Q: The target is a retroviral aspartyl protease from Chloroflexota: MGTVYQTIEVGSLQGGAMIELETIVDTGAADSVMPSGVLAELGILPVEEISCTLADGSTVDWGYGSAMIRIDGRQWPCPVIFGPDDLESYLLGATTLEIFKLTVDPVNNQLRPVTTSRLGWGGSV

The starting minibinder is: DEERERARSLAAVLEEGMRREGREGFEDILRVHLRAYRRALRSAPSEERRRAIRQSPYARELRAALGDKEDRYVLGERQ

Predicted starting complex, target first:
């Protein structure tokens, strides 16, 4: 399976201009990660700090807050982690995918809408 | 002018989203937000930090957007 990229727009919950970012979809990450400087320039400030476990097992305390994210013409507030300013890859995490009802299509290396029936997963209730 | 545009609350943004997605779509999205809030509580390193998260402006706005206890019951907060 190759890397899945998704272009998104990010902006403040208070309105104003949005910027376009290319993200890497990472279903192993619970929350999306964006550079702190980019978020601050948009007026998006952290509301609390949380402990994050990095891939090497170490932990850091990063900011946590909300940003307006737009994908394919739909927009929602989403939680974001305030990553370092030198972050090389912007991550689109599982929570954001769930908010937009998107899942990974591993055959085409892209996101696609989650198929949902009125009966839900498994055909009950 | 700028402050008027920047005065839009999270509740207003979520209300606009409800009009776009409909009741069932909006409730699904609120459940995801509630799950993220609960995860933040679990990731807190101490009870003091958990208390701070519960009392944060983010938690206050999320609860206001979700409404009263009936909305909490619908979203599964009563367990």
């Amino acid at each position: 399976m190759g890397t899945v990229y998704q272009t998104i727009e990010v902006g403040s919950l208070q309105g104003g201009a949005m910027i376009e970012l290319e993200t890497i979809v990472d279903t192993g990450a619970a929350d999306s990660v964006m550079p702190s400087g980019v978020l601050a320039e948009l007026g998006i400030l952290p509301v609390e700090e949380i402990s994050c476990t990095l891939a090497d097992g170490s932990t850091v305390d990063w900011g946590y807050g909300s940003a307006m994210i737009r994908i394919d013409g739909r927009q929602w507030p989403c939680p974001v982690i305030f990553g370092p300013d030198d972050l090389e890859s912007y991550l689109l995490g599982a929570t954001t995918l769930e908010i937009f009802k998107l899942t990974v299509d591993p055959v085409n290396n892209q996101l696609r809408p989650v198929t949902t029936s009125r009966l839900g997963w498994g055909g009950s209730v | 002018d700028e402050e008027r545009e920047r005065a839009r609350s999270l509740a207003a943004v979520l209300e606009e989203g409800m009009r776009r997605e409909g009741r069932e779509g909006f409730e699904d999205i609120l459940r995801v937000h509630l799950r993220a809030y609960r995860r933040a509580l679990r990731s807190a390193p101490s009870e003091e930090r958990r208390r701070a998260i519960r009392q944060s402006p983010y938690a206050r706005e999320l609860r206001a957007a979700l409404g009263d206890k009936e909305d909490r019951y619908v979203l599964g907060e009563r367990q």

A: The structures discussed here, like every verdict on whether a mutation helps or harms binding, are computed rather than measured.

Q: Would the binder variant Val32Leu/Ile53Leu be preferred over the starting design?

A: Yes, it is predicted to bind better and becomes the working design. Binder Leu32 in helix 3 lies against target Glu98 and Ile99, and binder Leu53 in helix 4 against target Glu48, as their predecessors do. The pose shifts, however: binder Ser43 gains a backbone hydrogen bond with target Ser51, binder Tyr58 reaches target Tyr64, binder His33 trades target Ile99 for Cys78, and binder Phe26 leaves target Trp76. This step alone cannot apportion the credit.

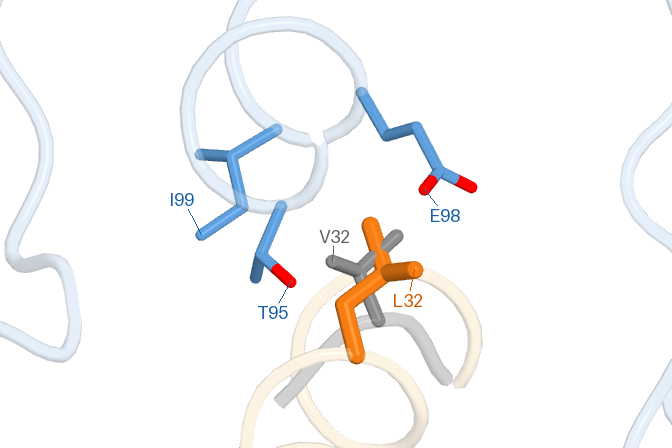
Val32Leu beside target Thr95, Glu98 and Ile99, with the old side chain gray, the new one orange and target residues blue. Dashes in these pictures mark polar contacts in a single prediction; a bond that most other predictions lack is treated as absent in the text.

Q: Does Leu32Trp/Ala52His bind more tightly or more loosely than the working design?

A: Far more loosely, by prediction, so both mutations are dropped. No reliable bound arrangement emerges. Tryptophan may be too bulky for leucine's place against target Glu98 and Ile99, but the histidine, replacing a helix 4 alanine that grazes target Glu48, could also be responsible.

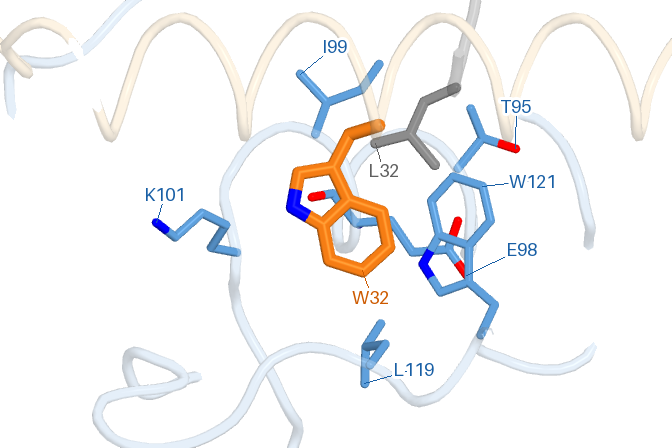
Leu32Trp near target Glu98, Ile99, Leu119 and Trp121.

Q: Could Arg49Lys/Ala52Arg weaken the interaction?

A: Unlikely; it is predicted to strengthen it, and both mutations join the working design. In helix 4, binder Arg49 forms salt bridges with target Glu48 and Glu49. Afterwards, binder Lys49 keeps the bridge to Glu49 while binder Arg52 takes over the one to Glu48. Giving each acidic side chain its own positive partner plausibly suits this strand. Binder Tyr58 also gains a hydrogen bond to target Tyr64 while leaving target Ser66.

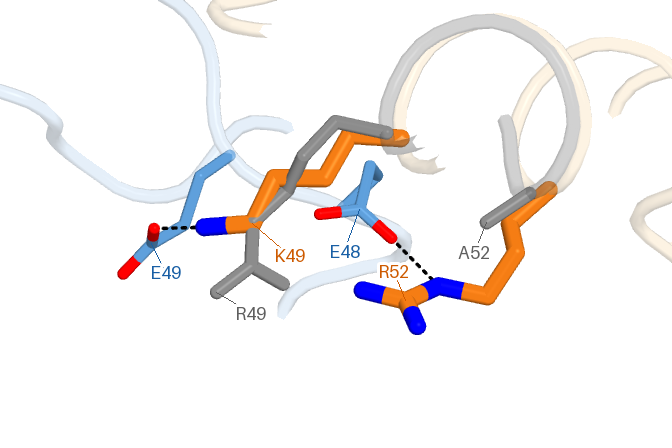
Arg49Lys/Ala52Arg with target Glu48 and Glu49.

Q: Is Ile29Leu/Leu32Ser tolerated without loss of affinity?

A: No, predicted affinity falls sharply, and the working design stands. In helix 3, binder Ile29 rests on target Trp76 and Ile99, with binder Leu32 also covering Ile99; the variant cannot be placed with confidence. A small polar serine probably strips away that hydrophobic cover, although the changed branching at position 29 may contribute.

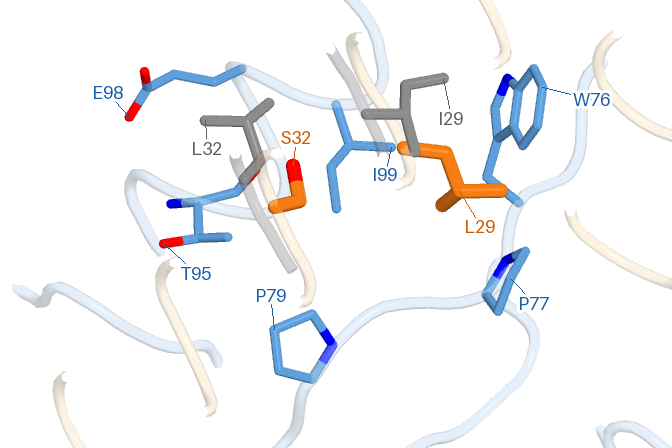
Ile29Leu/Leu32Ser laid onto the earlier pose, near target Trp76, Glu98 and Ile99.

Q: How does Leu32Val affect the bound state?

A: The modelled bound state is destabilised, so leucine stays. Valine still meets target Glu98 and Ile99, but hydrogen bonds from binder Arg8 to target Gln14 and from binder Ala36 to target Tyr64 disappear. This reversal isolates position 32, and suggests that leucine's longer reach helps seat the rest of the binder.

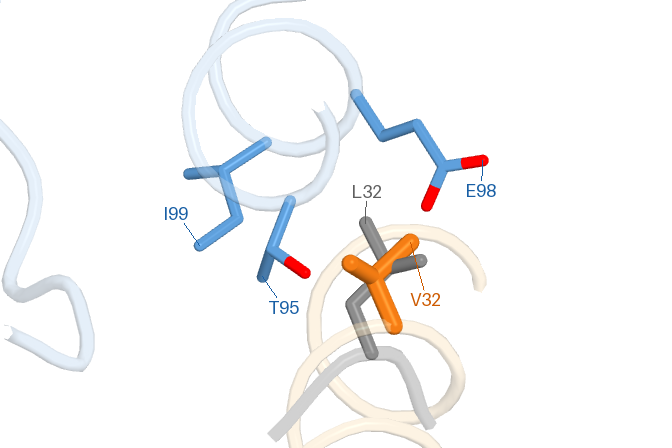
Leu32Val beside target Thr95, Glu98 and Ile99.

Q: Would Glu21Pro/Ile29Leu/Ala44Val be preferred for engaging the target?

A: No, the working design is predicted to bind far better. Binder Pro21 loses glutamate's contact with target Trp76, and along the same helix 2, Val13 leaves target Pro77 and Leu14 leaves both Trp76 and Pro77. Binder Leu29 adds contact with Pro77, while Val44, in a binder loop, only skims target residues 48 to 50. Proline may distort helix 2, though the three effects are entangled.

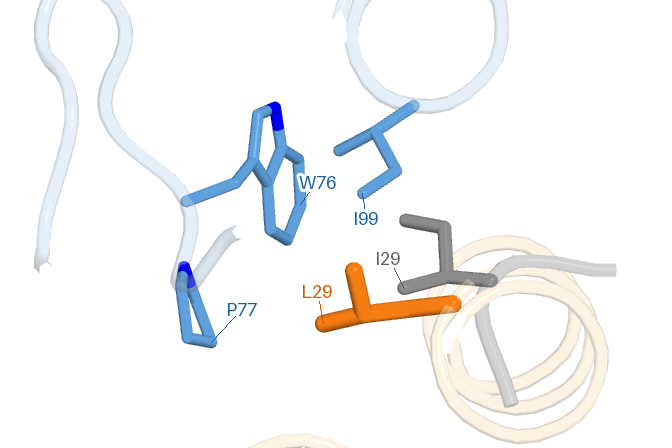
Ile29Leu among target Trp76, Pro77 and Ile99.

Q: Is binding tighter or looser with Leu14Val/Gly17Pro/Arg35Lys?

A: Much looser in the prediction, and nothing is kept. In the working design, helix 2 sets Leu14 against target Trp76 and Pro77 and brings Gly17 just within reach of Trp76, while helix 3 pairs Arg35 with target Glu98. The variant has no dependable pose. Proline, lacking a backbone amide hydrogen, could break the helix, and the two shorter side chains could fall short of their partners.

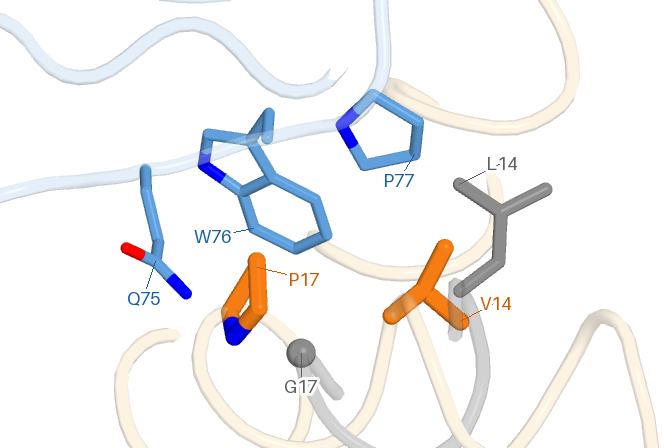
Leu14Val/Gly17Pro laid onto the earlier pose, beside target Gln75, Trp76 and Pro77.

Q: Could Glu21Val/His33Trp weaken the interaction?

A: Yes, a large weakening is predicted, so the pair is discarded. Binder His33 in helix 3 hydrogen-bonds to the backbone of target Pro77 and nestles against Pro77 and Cys78, while binder Glu21 leans on target Trp76. With both replaced, no convincing complex forms. Tryptophan may crowd a site that suits histidine's smaller ring, but valine's share is unknown.

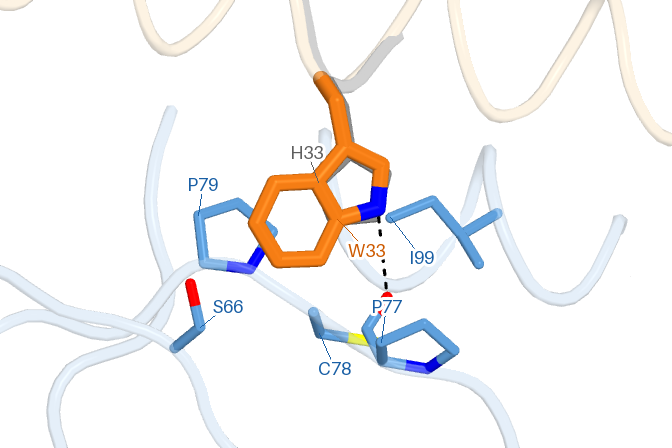
His33Trp near target Ser66, Pro77, Cys78 and Pro79.

Q: Is Val13Met tolerated without loss of affinity?

A: Yes, with predicted affinity about unchanged, so the working design keeps valine. Either side chain at this helix 2 position touches target Met68 and Pro77, suggesting that the patch accepts more than one hydrophobic shape. Binder Arg8 loses its bond to target Gln14, and binder Leu14 its contact with target Trp76, at no evident net cost.

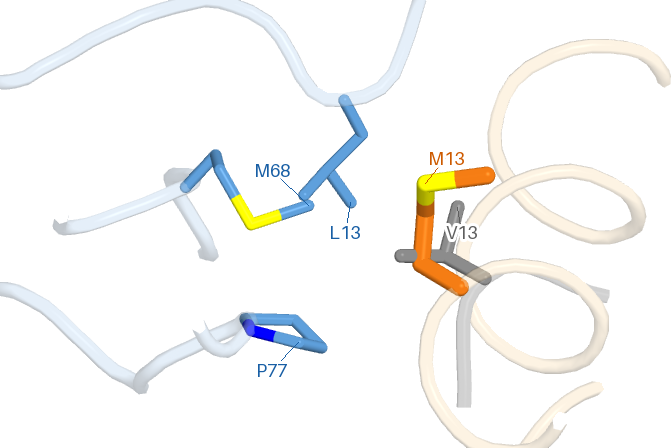
Val13Met with target Leu13, Met68 and Pro77.

Q: What is the impact of Met18Arg/Ser43Asp on the bound state?

A: Its computed stability is essentially unaltered, and neither mutation is adopted. Binder residue 18 in helix 2 only brushes target Trp76 either way. Binder residue 43, at the end of helix 3, keeps its hydrogen bond with target Ser51. That bond joins two backbones, which probably explains why the side chain can change.

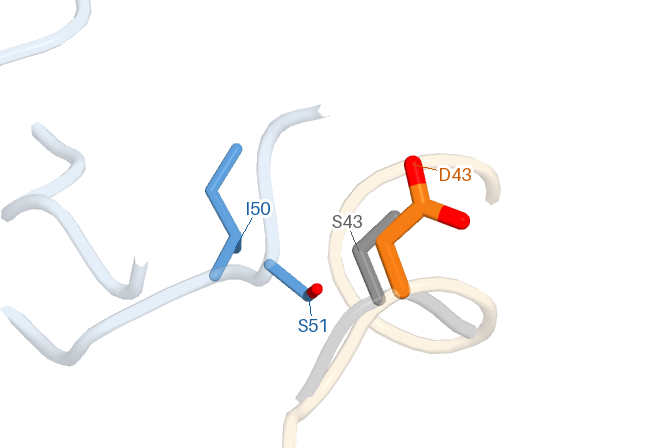
Ser43Asp beside target Ile50 and Ser51.

Q: Would Tyr37Trp be preferred over the working design?

A: No, the working design is expected to bind far better. Both rings at this helix 3 position make only glancing contact with target Tyr64. Elsewhere, binder Ala40 leaves Tyr64 and binder Pro45 leaves target Glu49 and Ile50, although binder Lys49 gains a salt bridge with target Asp61. The larger ring may unseat its neighbours; its own contacts do not explain the loss.

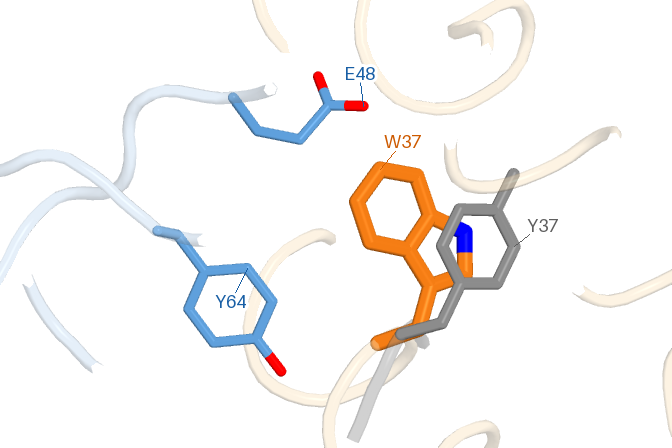
Tyr37Trp near target Glu48 and Tyr64.

Q: Does Leu32Tyr/Leu53Arg/Ser56Val hold the target more tightly or more loosely?

A: Far more loosely, as modelled, and all three are set aside. No trustworthy pose remains to inspect. Tyrosine may overfill the space by target Glu98 and Ile99, as suspected for tryptophan. Yet the variant also replaces binder Leu53, which rests on target Glu48, and the binder's loop residue Ser56, which grazes target Val47, so the cause stays open.

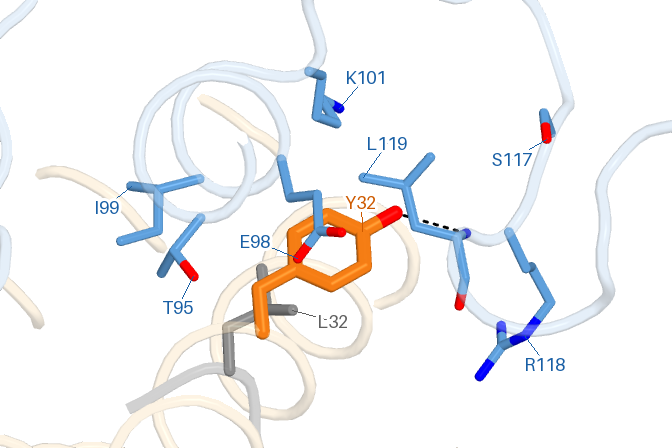
Leu32Tyr near target Thr95, Glu98, Ile99 and Lys101.

Q: Could Ile29Val weaken the interaction?

A: Unlikely; predicted binding stays similar, and isoleucine is retained. Valine preserves the contacts with target Trp76 and Ile99, so the smaller beta-branched side chain appears sufficient. A new hydrogen bond from binder Glu21 to Trp76 and a salt bridge from binder Asp28 to target Lys101 bring no clear advantage.

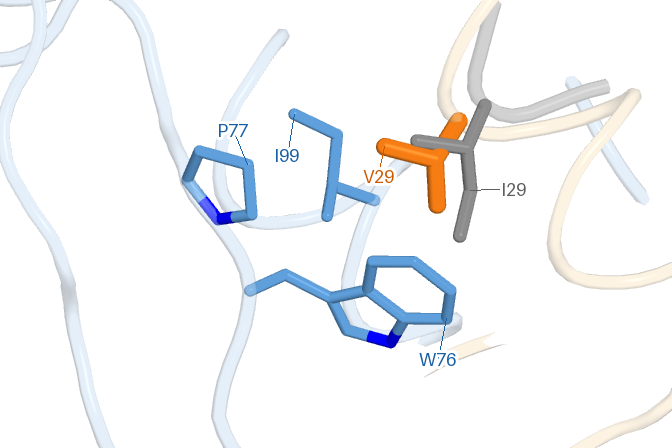
Ile29Val among target Trp76, Pro77 and Ile99.

Q: Is Glu21Pro alone tolerated without loss of affinity?

A: No, predicted affinity drops, so glutamate stays. Proline makes no lasting contact with the target. Binder Leu14 also leaves target Trp76, and binder Arg20 loses its bond to the backbone of target Gln75, although binder Phe26 now reaches Trp76. This fits a disturbed helix 2. The loss is smaller than with Glu21Pro/Ile29Leu/Ala44Val, implying that one or both companions add harm there.

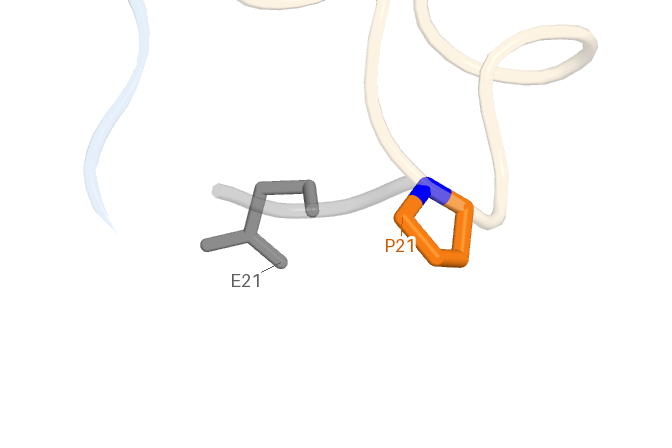
Glu21Pro with the old binder laid onto the new pose and no target residue near enough to draw.

Q: How would you characterise the effect of Arg39Ile/Ala40Glu on the bound state?

A: It is predicted to be strongly destabilised, and the working design is unchanged. In helix 3, binder Arg39 touches target Ala30, forms a salt bridge with target Asp31 and hydrogen-bonds to target Thr95, while binder Ala40 sits against target Tyr64. The variant finds no clear placement. Isoleucine cannot supply those polar bonds, and glutamate adds bulk and negative charge near an acidic surface; either could be costly.

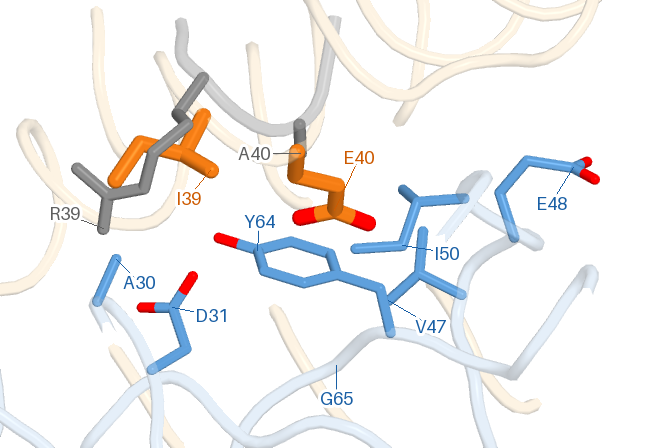
Arg39Ile/Ala40Glu laid onto the earlier pose, near target Ala30, Asp31, Glu48 and Tyr64.

Q: Would Ala7His/Gly25Ala/Asp28Arg be preferred for engaging the target?

A: Yes, it is predicted to bind better, and all three enter the working design. In helix 3, binder Asp28 has no steady partner, whereas Arg28 hydrogen-bonds to the backbone of target Glu98 and Ile99 and lies along target Lys101, despite the like charges of target Arg74 and Lys101. Binder Ala25 reaches target Trp76, where glycine only skims Lys101, and binder Glu21 gains a hydrogen bond to Trp76. Binder residue 7 in helix 1 still just grazes target Gln14. The helix 3 changes look the likelier contributors, but neither is isolated.

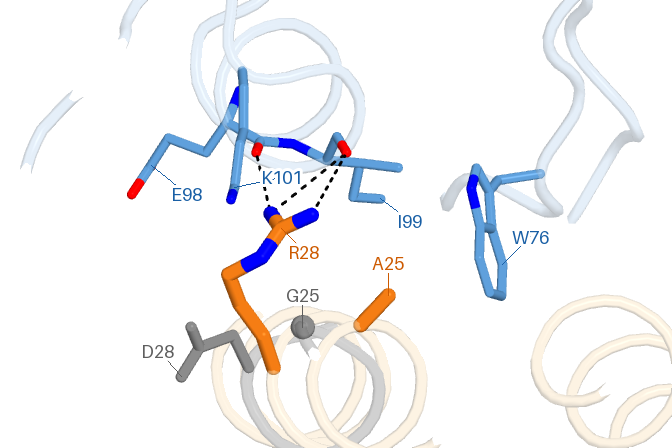
Gly25Ala/Asp28Arg with target Trp76, Glu98, Ile99 and Lys101.

Q: Does Ser9Gly make binding tighter or looser?

A: Tighter, according to the prediction, so it is carried forward. Neither residue in this binder loop holds a steady contact with the target, so contacts do not explain the gain. Glycine's backbone freedom might ease the turn into helix 2.

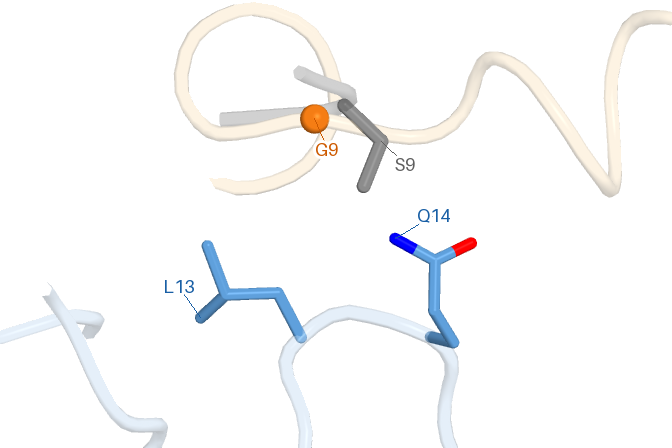
Ser9Gly near target Leu13 and Gln14.

Q: Could Gly17Arg/Ala40Val weaken the interaction?

A: Yes, it is predicted to, and the pair is not kept. Binder Arg17 gains contact with target Gln75 and Trp76, including a hydrogen bond to the Gln75 backbone, and binder Val40 touches target Ile50 as well as Tyr64. Binder His33 and Tyr37 gain contacts too. However, binder Leu10, Val13 and Leu14 lose target Leu13, Met68 and Trp76 respectively. The added bulk may lever helix 2 off its hydrophobic patch.

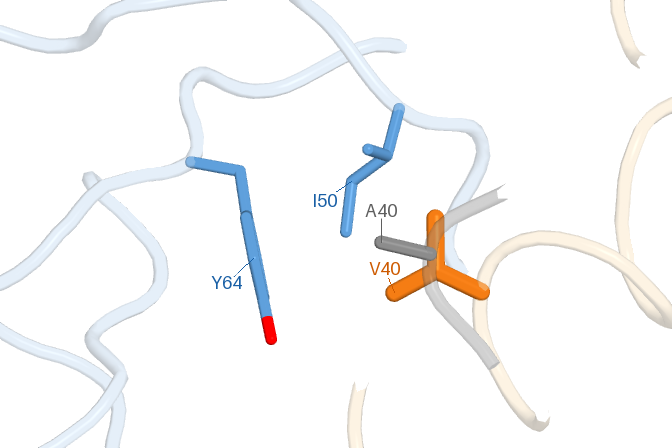
Ala40Val beside target Ile50 and Tyr64.

Q: Which design comes out best overall?

A: The one carrying Ala7His/Ser9Gly/Gly25Ala/Asp28Arg/Val32Leu/Arg49Lys/Ala52Arg/Ile53Leu. It is predicted to bind far better than the start, with a confidently modelled interface.

Its sequence is: DEERERHRGLAAVLEEGMRREGREAFERILRLHLRAYRRALRSAPSEEKRRRLRQSPYARELRAALGDKEDRYVLGERQ

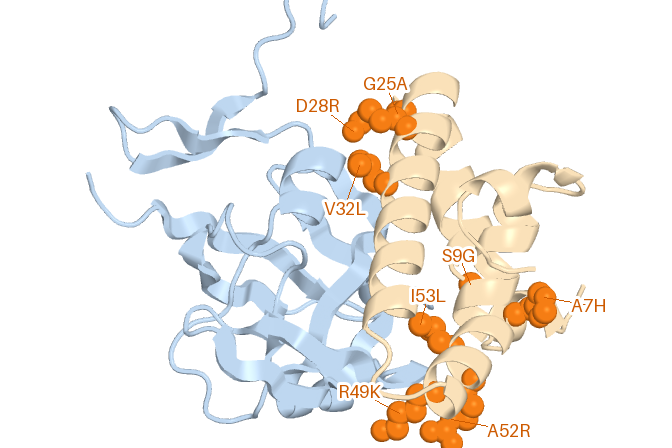
The whole final complex, with the target pale blue, the binder pale orange and side chains that differ from the start as orange spheres.

Q: What does this target want from a binder?

A: The predictions favor hydrophobic cover over target Met68, Trp76, Pro77 and Ile99, supplied by binder Leu10, Val13, Leu14, Ala25, Ile29 and Leu32. Position 13 accepts methionine and position 29 valine, while position 32 prefers leucine to valine.

Around that core, they favor positive side chains facing the target's acids: binder Arg35, Arg39, Lys49 and Arg52 meet target Glu98, Asp31, Glu49 and Glu48 respectively. Binder Glu21 pairs with target Arg74, binder Arg28, His33 and Ser43 bond to the target's backbone, and glycine is preferred to serine at loop position 9.

They disfavor proline in helix 2 and tryptophan at binder position 37. Combined mutations also caution, less conclusively, against aromatics or serine at 32, tryptophan at 33, losing Arg39, and enlarging Gly17 or Ala40. Extra contacts need not improve predicted binding when they come at the expense of the hydrophobic core.